# Shaping a minibinder for a Priestia DNA polymerase

The surface this binder covers is a patchwork of helices, strands and loops, with hydrophobic side chains among polar and charged ones. It belongs to a Priestia nucleotidyltransferase/DNA polymerase involved in DNA repair, of which the sequence below may be a single domain.

Target: MDYGELPNRVIICIDMKSFFASVSSVIRGLDPIKTRLAVVGDIKRSGSVVLAATPLLKKEGIKTGSRLFDVPKRKDIHVVNPSMERYIKASNYISSLVLQYVAPEDFHAYSIDELFIDATASLHLFAETPEELAHKIIHEIYRKTRLTATAGIGPNLLLAKVSLDHEAKNSPTGLAYWRYSL

Starting binder, 63 residues in three helices: DDDDDEEDAYKILDKVMEAIEESRAKGDDDEAVKIFKKVRRKYPNNPKMQQKLRLLFRSVRRR

This is the structural model for those sequences.
Amino acid sequence: MDYGELPNRVIICIDMKSFFASVSSVIRGLDPIKTRLAVVGDIKRSGSVVLAATPLLKKEGIKTGSRLFDVPKRKDIHVVNPSMERYIKASNYISSLVLQYVAPEDFHAYSIDELFIDATASLHLFAETPEELAHKIIHEIYRKTRLTATAGIGPNLLLAKVSLDHEAKNSPTGLAYWRYSL
Amino acid sequence: DDDDDEEDAYKILDKVMEAIEESRAKGDDDEAVKIFKKVRRKYPNNPKMQQKLRLLFRSVRRR
């Protein structure tokens, strides 16, 4: 049996970029793409763990698991306590946006910052191609929230997730998608 | 009631997230799970809150 004989779905996986740090930036009126921000467990403790960092700060070597004492003390670097209420509420809102494109049974939250949809039945209502649909969804999220995401597209969940993981490595700021192909 | 649970859970989570990440950083996944379970056990009659906490834990473990 070749690949052309397997059931083909339109599965789109979506992952929010640097979610905690991005939400913490946005609620402060800052652009996550242009801001250096770290979320730490407790800003009062120099040994506190970095929970998340914006892409620009990651580029400087500060990542999840770094310590506060490793974060340079600069006026352009924001260091904040976590805001779990805001992260969960943002996740719920993003889910509500995505649910406009599929029936509830075709929507699945994997975590507060990663979800997937089976768009096989609904694709034709919104787009001509899965790529066009993924583009619409991640750009609506961006327009409504200023949060960026990447998408992976595949004929099943495994391959959509592989595509998402590939694209996440190659698009640190988001607003990108990749479709599994030969 | 459920809204009170949510507000209470968020305050607790802000206080415990460092302990969870500290446990993960030293490879003690069992301790991180124990902390999340302790938070979930505070809301035994709130399945929506328990689902939200489960989704949060998956996000933390993935990172």
């Amino acid at each position: 049996m070749d690949y052309g004989e397997l059931p083909n779905r339109v599965i789109i996986c979506i992952d929010m970029k640097s979610f905690f740090a991005s939400v913490s930036s946005v609620i402060r009126g800052l652009d996550p793409i242009k801001t250096r921000l770290a979320v730490v467990g407790d800003i009062k403790r120099s040994g506190s763990v970095v929970l998340a960092a914006t892409p620009l700060l990651k580029k400087e070597g500060i990542k999840t698991g770094s310590r506060l004492f490793d974060v340079p003390k600069r006026k352009d670097i924001h260091v904040v306590n976590p805001s779990m209420e805001r992260y969960i509420k943002a996740s719920n809102y993003i889910s509500s946006l995505v649910l406009q494109y599929v029936a509830p049974e075709d929507f699945h939250a994997y975590s507060i910052d990663e979800l997937f949809i089976d768009a096989t039945a609904s694709l034709h209502l919104f787009a001509e191609t899965p790529e066009e649909l993924a583009h619409k969804i991640i750009h609506e999220i961006y327009r409504k929230t200023r949060l960026t995401a990447t998408a992976g597209i595949g004929p099943n969940l495994l391959l959509a997730k592989v595509s998402l993981d590939h694209e996440a490595k190659n698009s640190p700021t988001g607003l990108a998608y990749w479709r599994y192909s030969l | 009631d459920d809204d009170d649970d949510e507000e209470d859970a968020y305050k607790i989570l802000d206080k415990v997230m460092e302990a969870i990440e500290e446990s993960r950083a030293k490879g003690d996944d069992d301790e991180a799970v124990k902390i999340f379970k302790k938070v979930r056990r505070k809301y035994p009659n709130n399945p929506k809150m328990q689902q939200k906490l489960r989704l949060l834990f998956r996000s933390v473990r993935r990172r």

Every structure and binding outcome here is predicted by computer, not measured. Each candidate mutates the best design so far and is compared with it.

## The N-terminus and the central interface

Problem: What does D1S do at the binder's N-terminus?

Solution: It comes out ahead in the prediction and is kept. Neither aspartate nor serine holds a steady contact here. Binder R63 newly meets target T64, but the contacts offer no clear explanation.

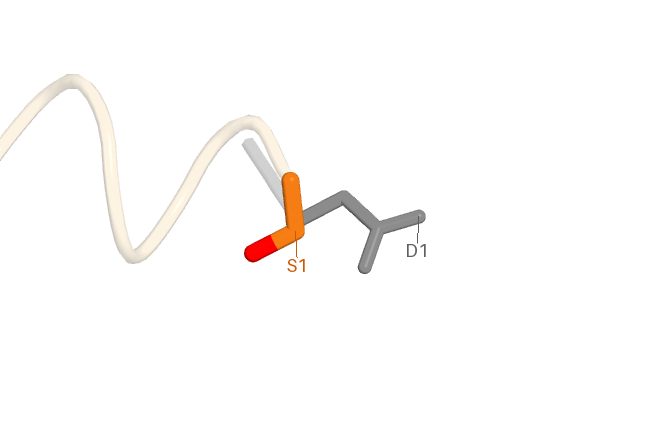
D1S, with no target residue close enough to draw; close-ups show old side chains in gray, new ones in orange and target residues in blue. In every panel, a dashed line is a polar contact in that particular model; the discussion ignores those that don't recur across predictions.

Problem: How does S59T fare in helix 3?

Solution: The prediction puts it behind, so serine stays. Serine hydrogen-bonds to target S111, D113 and the I112 backbone. Threonine keeps only the backbone bond and leans against target F20 and I112, perhaps a poor trade in this design.

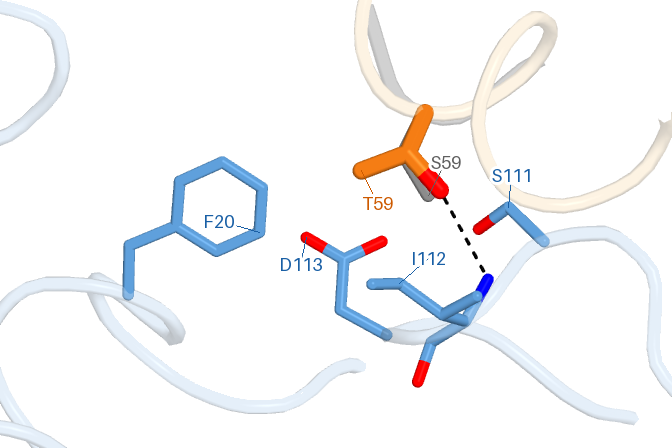
S59T with target F20, S111, I112 and D113.

Problem: What follows from M17H in helix 1?

Solution: This candidate falls far behind in the prediction and is dropped. Methionine lies against target M84, whereas the histidine variant cannot be placed reliably. A stiffer, more polar ring may fit poorly among this design's neighboring side chains.

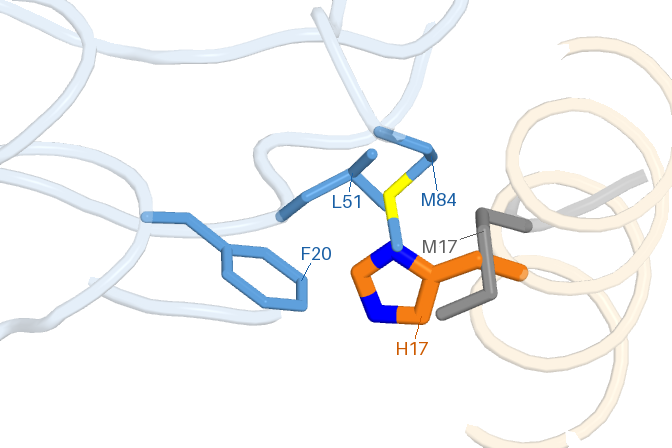
M17H, overlaid on the earlier design's pose, with target F20, L51 and M84.

Problem: What is the effect of K52Q in helix 3?

Solution: It comes out far ahead in the prediction and is carried forward. Lysine only grazes target I88 and N92, while glutamine settles against I88, plausibly because a neutral side chain is easier to put beside a hydrophobic one. Helix 1 adjusts too: binder M17 gains target F20 and L51, and binder D14 gains target P82, while contacts with target S48 and V49 lapse.

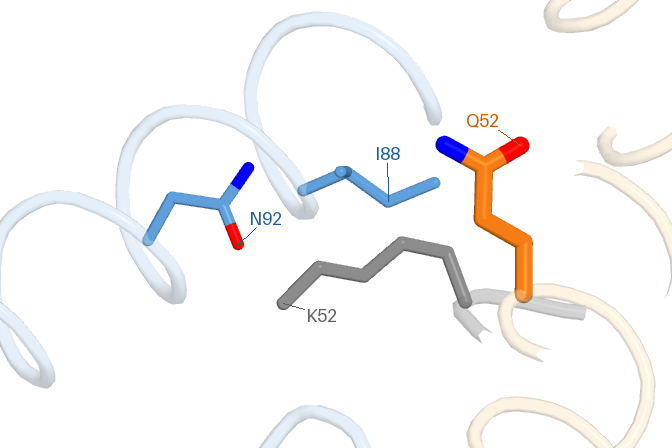
K52Q with target I88 and N92.

## Along helices 1 and 3

Problem: How does Y10K perform in helix 1?

Solution: It lands far behind in the prediction and is discarded. Tyrosine rests on target E85 and I88; with lysine, no dependable binding arrangement emerges. Lysine could in principle pair with E85, but the ring's broad face seems to matter more.

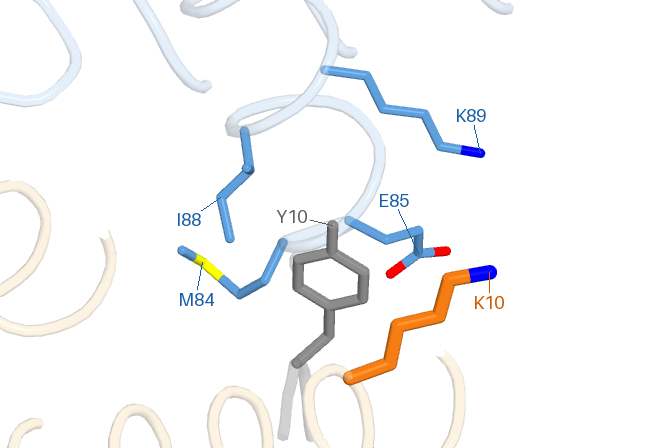
Y10K with target M84, E85, I88 and K89.

Problem: What happens with D14T/R58I, spanning both helices?

Solution: The pair trails far behind in the prediction and is not kept. Threonine touches target G41 and P82 but loses aspartate's hydrogen bond to the target M84 backbone. Isoleucine still lies on target Y110 and S111, without arginine's bond to the Y110 backbone. Binder S59 also loses hydrogen bonds, and binder E6 nears the like-charged target E85. Either mutation could be responsible.

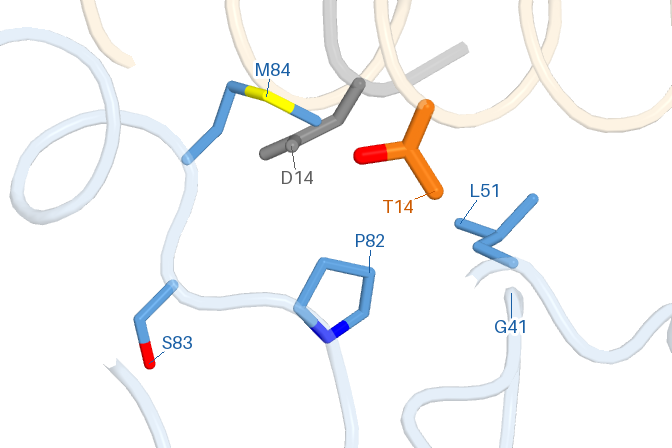
D14T with target G41, P82, S83 and M84.

Problem: Where does Y10F/E18Y leave the design?

Solution: Far behind in the prediction, so both are dropped. Phenylalanine preserves the contacts with target E85 and I88. The new tyrosine still meets target G41 but gives up glutamate's salt bridge to target R45, and binder D14 leaves target P82. The cost cannot be assigned to either mutation alone.

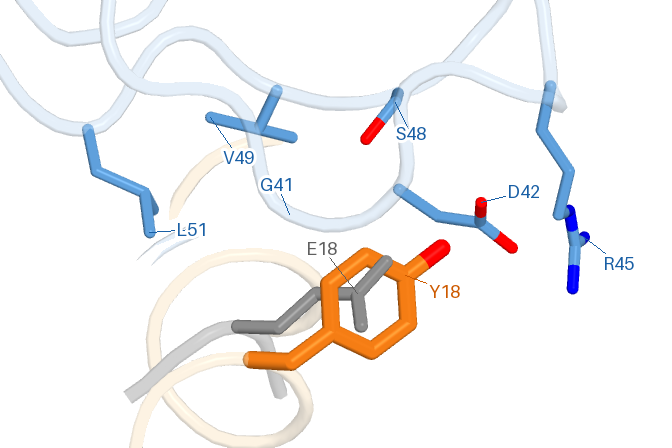
E18Y with target G41, R45, S48, V49 and L51.

Problem: What does F57Y do in helix 3?

Solution: It comes out about level in the prediction, and phenylalanine stays. Neither ring steadily touches the target, so the added hydroxyl has no evident partner there. Binder E21 regains target V49 without apparent benefit.

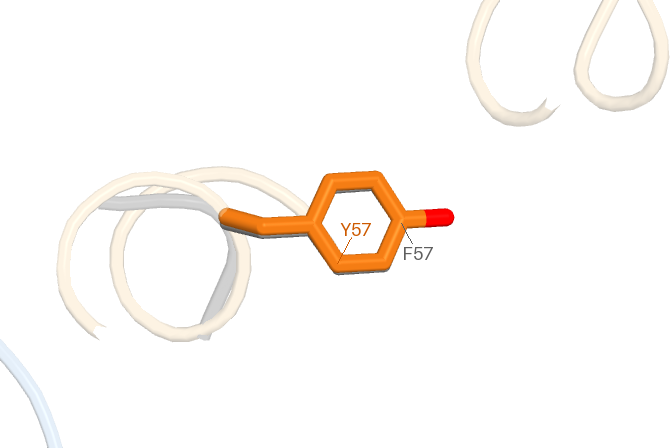
F57Y, with no target residue close enough to draw.

Problem: And the neighboring mutation, L56Q?

Solution: The prediction places it far behind, and leucine remains. Leucine nestles against target M84 and I112, while the glutamine variant has no trustworthy placement. A polar amide probably loses its water partners here and gets little in return.

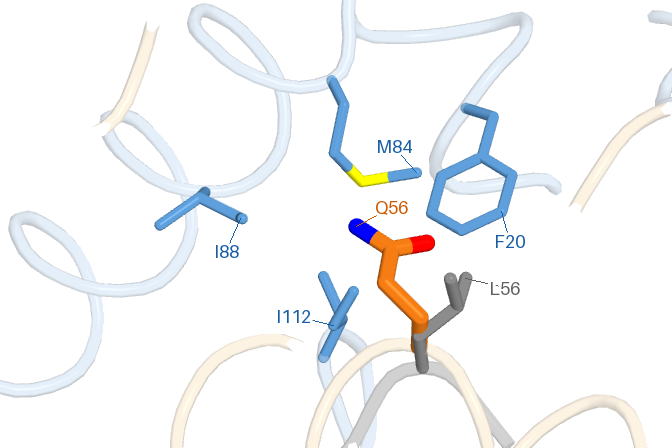
L56Q, overlaid on the earlier design's pose, with target F20, M84, I88 and I112.

Problem: How does E18D/L55F compare?

Solution: It finishes far behind in the prediction and is set aside. Before, binder E18 reaches target G41 and R45, and binder L55 lies on target A109 and S111, bonding backbone to backbone with target I112. Afterward, the complex cannot be modelled confidently. Aspartate may be too short, phenylalanine too bulky, or both.

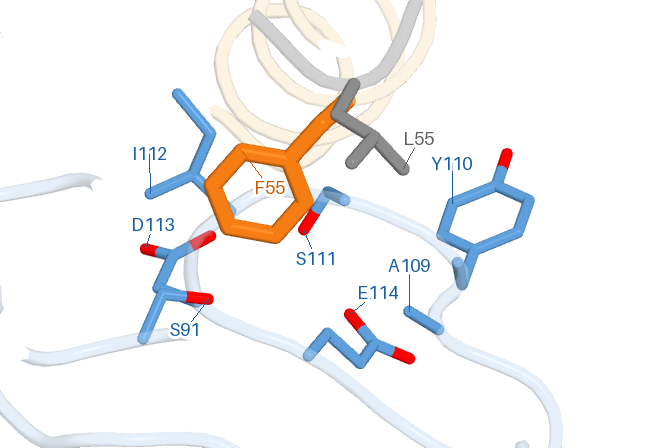
L55F, overlaid on the earlier design's pose, with target A109, Y110, S111 and I112.

## The middle of helix 1 and its surroundings

Problem: What comes of M17H/E18I?

Solution: Together they come out ahead in the prediction, and both are kept. Histidine retains methionine's contacts with target F20, L51 and M84, though not P82. Isoleucine keeps target G41 and adds hydrophobic contact with L51. Its predecessor's salt bridge to target R45 passes to binder E22, which also meets target V49, and binder D14 gains target S83.

M17H alone fell far behind earlier, but that design also lacked Q52. Either Q52 or I18 might help accommodate the ring, and neither new mutation can take sole credit.

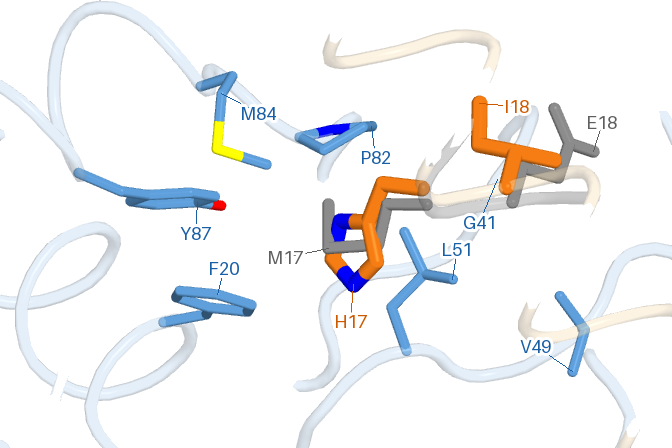
M17H/E18I with target F20, G41, V49, L51, P82 and M84.

Problem: What is the result of D14L/L56V?

Solution: This pair drops far behind in the prediction and is not adopted. Leucine at 14 touches target P82 and M84 but loses S83 and the M84 backbone bond. The shorter valine reaches target I112 but no longer M84, and binder S59 lets go of target D113. Both mutations loosen the hold on M84, which may explain the outcome.

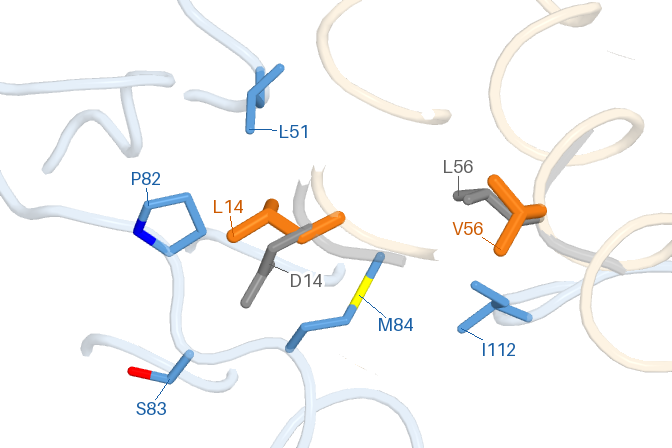
D14L/L56V with target P82, S83, M84 and I112.

Problem: What about D14K on its own?

Solution: Far behind is the prediction again, so aspartate stays. Lysine retains only target P82, losing S83 and M84. All three replacements at 14 lose the M84 backbone bond, suggesting that aspartate's short carboxylate is well placed to accept a hydrogen bond from the backbone NH.

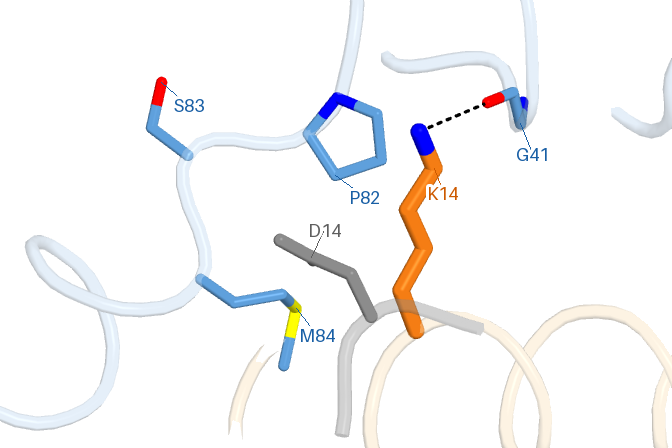
D14K with target G41, P82, S83 and M84.

## The rim and helix 2

Problem: How does K26D fare, late in helix 1?

Solution: The prediction shows a near tie, and lysine is retained. Lysine merely brushes target R67, whereas aspartate forms a salt bridge with it. Such a pair at the rim may gain little because water competes for both charges.

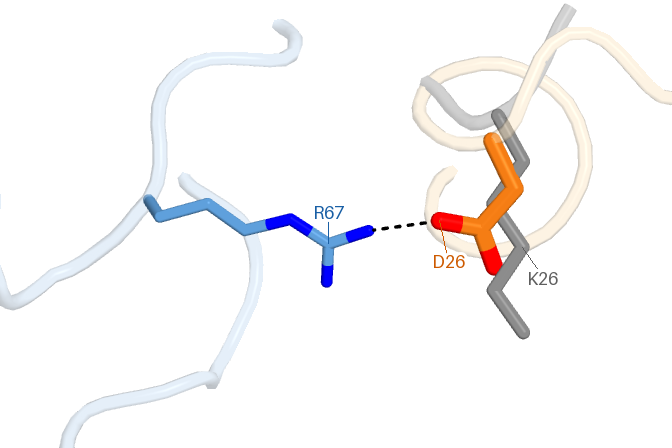
K26D with target R67.

Problem: What does E31R/S59T bring?

Solution: It runs about even in the prediction and is not taken up. Position 31, in helix 2, has no steady target contact either way. Threonine again keeps the target I112 backbone bond and touches F20, losing the bonds to S111 and D113. Why S59T costs less here is unclear, since both E31R and the intervening mutations could contribute.

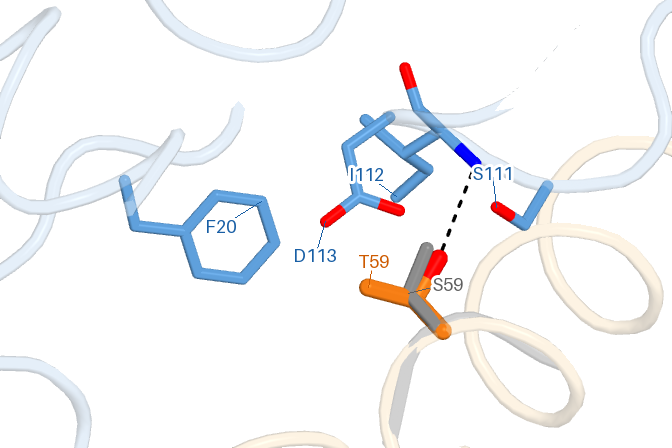
S59T with target F20, S111, I112 and D113.

Problem: What does A9N do in helix 1?

Solution: The prediction is essentially unchanged, so alanine stays. Neither side chain steadily engages the target, which fits the lack of effect.

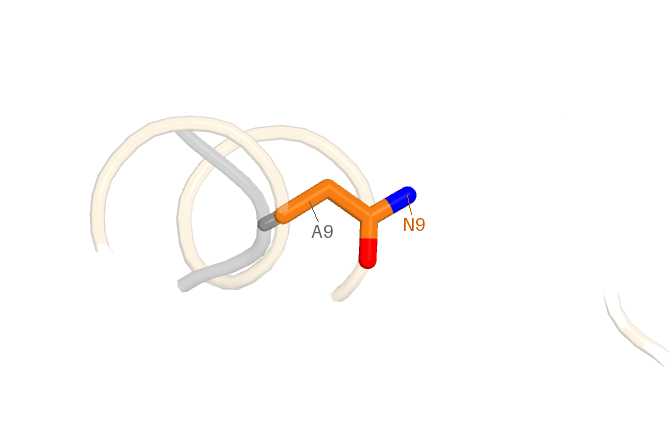
A9N, with no target residue close enough to draw.

## What this surface wants

The best design overall carries D1S/M17H/E18I/K52Q. It comes out far ahead of the start in the prediction, with a confidently modelled interface.

Final binder: SDDDDEEDAYKILDKVHIAIEESRAKGDDDEAVKIFKKVRRKYPNNPKMQQQLRLLFRSVRRR

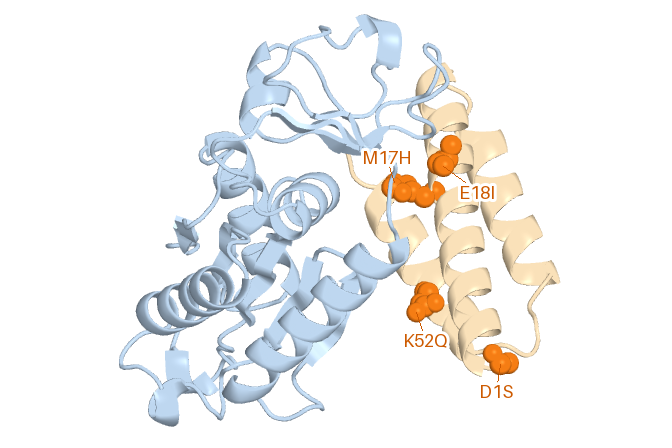
The final complex, with the target pale blue, the binder pale orange and side chains that differ from the start as orange spheres.

The predictions favor surrounding target M84 with binder L13, D14, H17 and L56, with aspartate bonding to its backbone and leucine at 56 also reaching target I112. Beside target I88, they favor the ring of binder Y10 and neutral glutamine over lysine at 52. Binder H17 and I18 are favored as a pair over target L51, with Q52 present and E22 meeting target R45.

Along target A109 to D113, the favored design keeps binder L55 for hydrophobic contact, R58 for the target Y110 backbone and small, polar S59 for hydrogen bonds. The roles of 55 and 58 are less certain, since neither was changed alone.

The predictions argue against lysine at 10 or 14, glutamine at 56, and combinations that sacrifice the M84 backbone bond. They show little reward for a salt bridge from position 26 or for the changes tried at 9 and 57.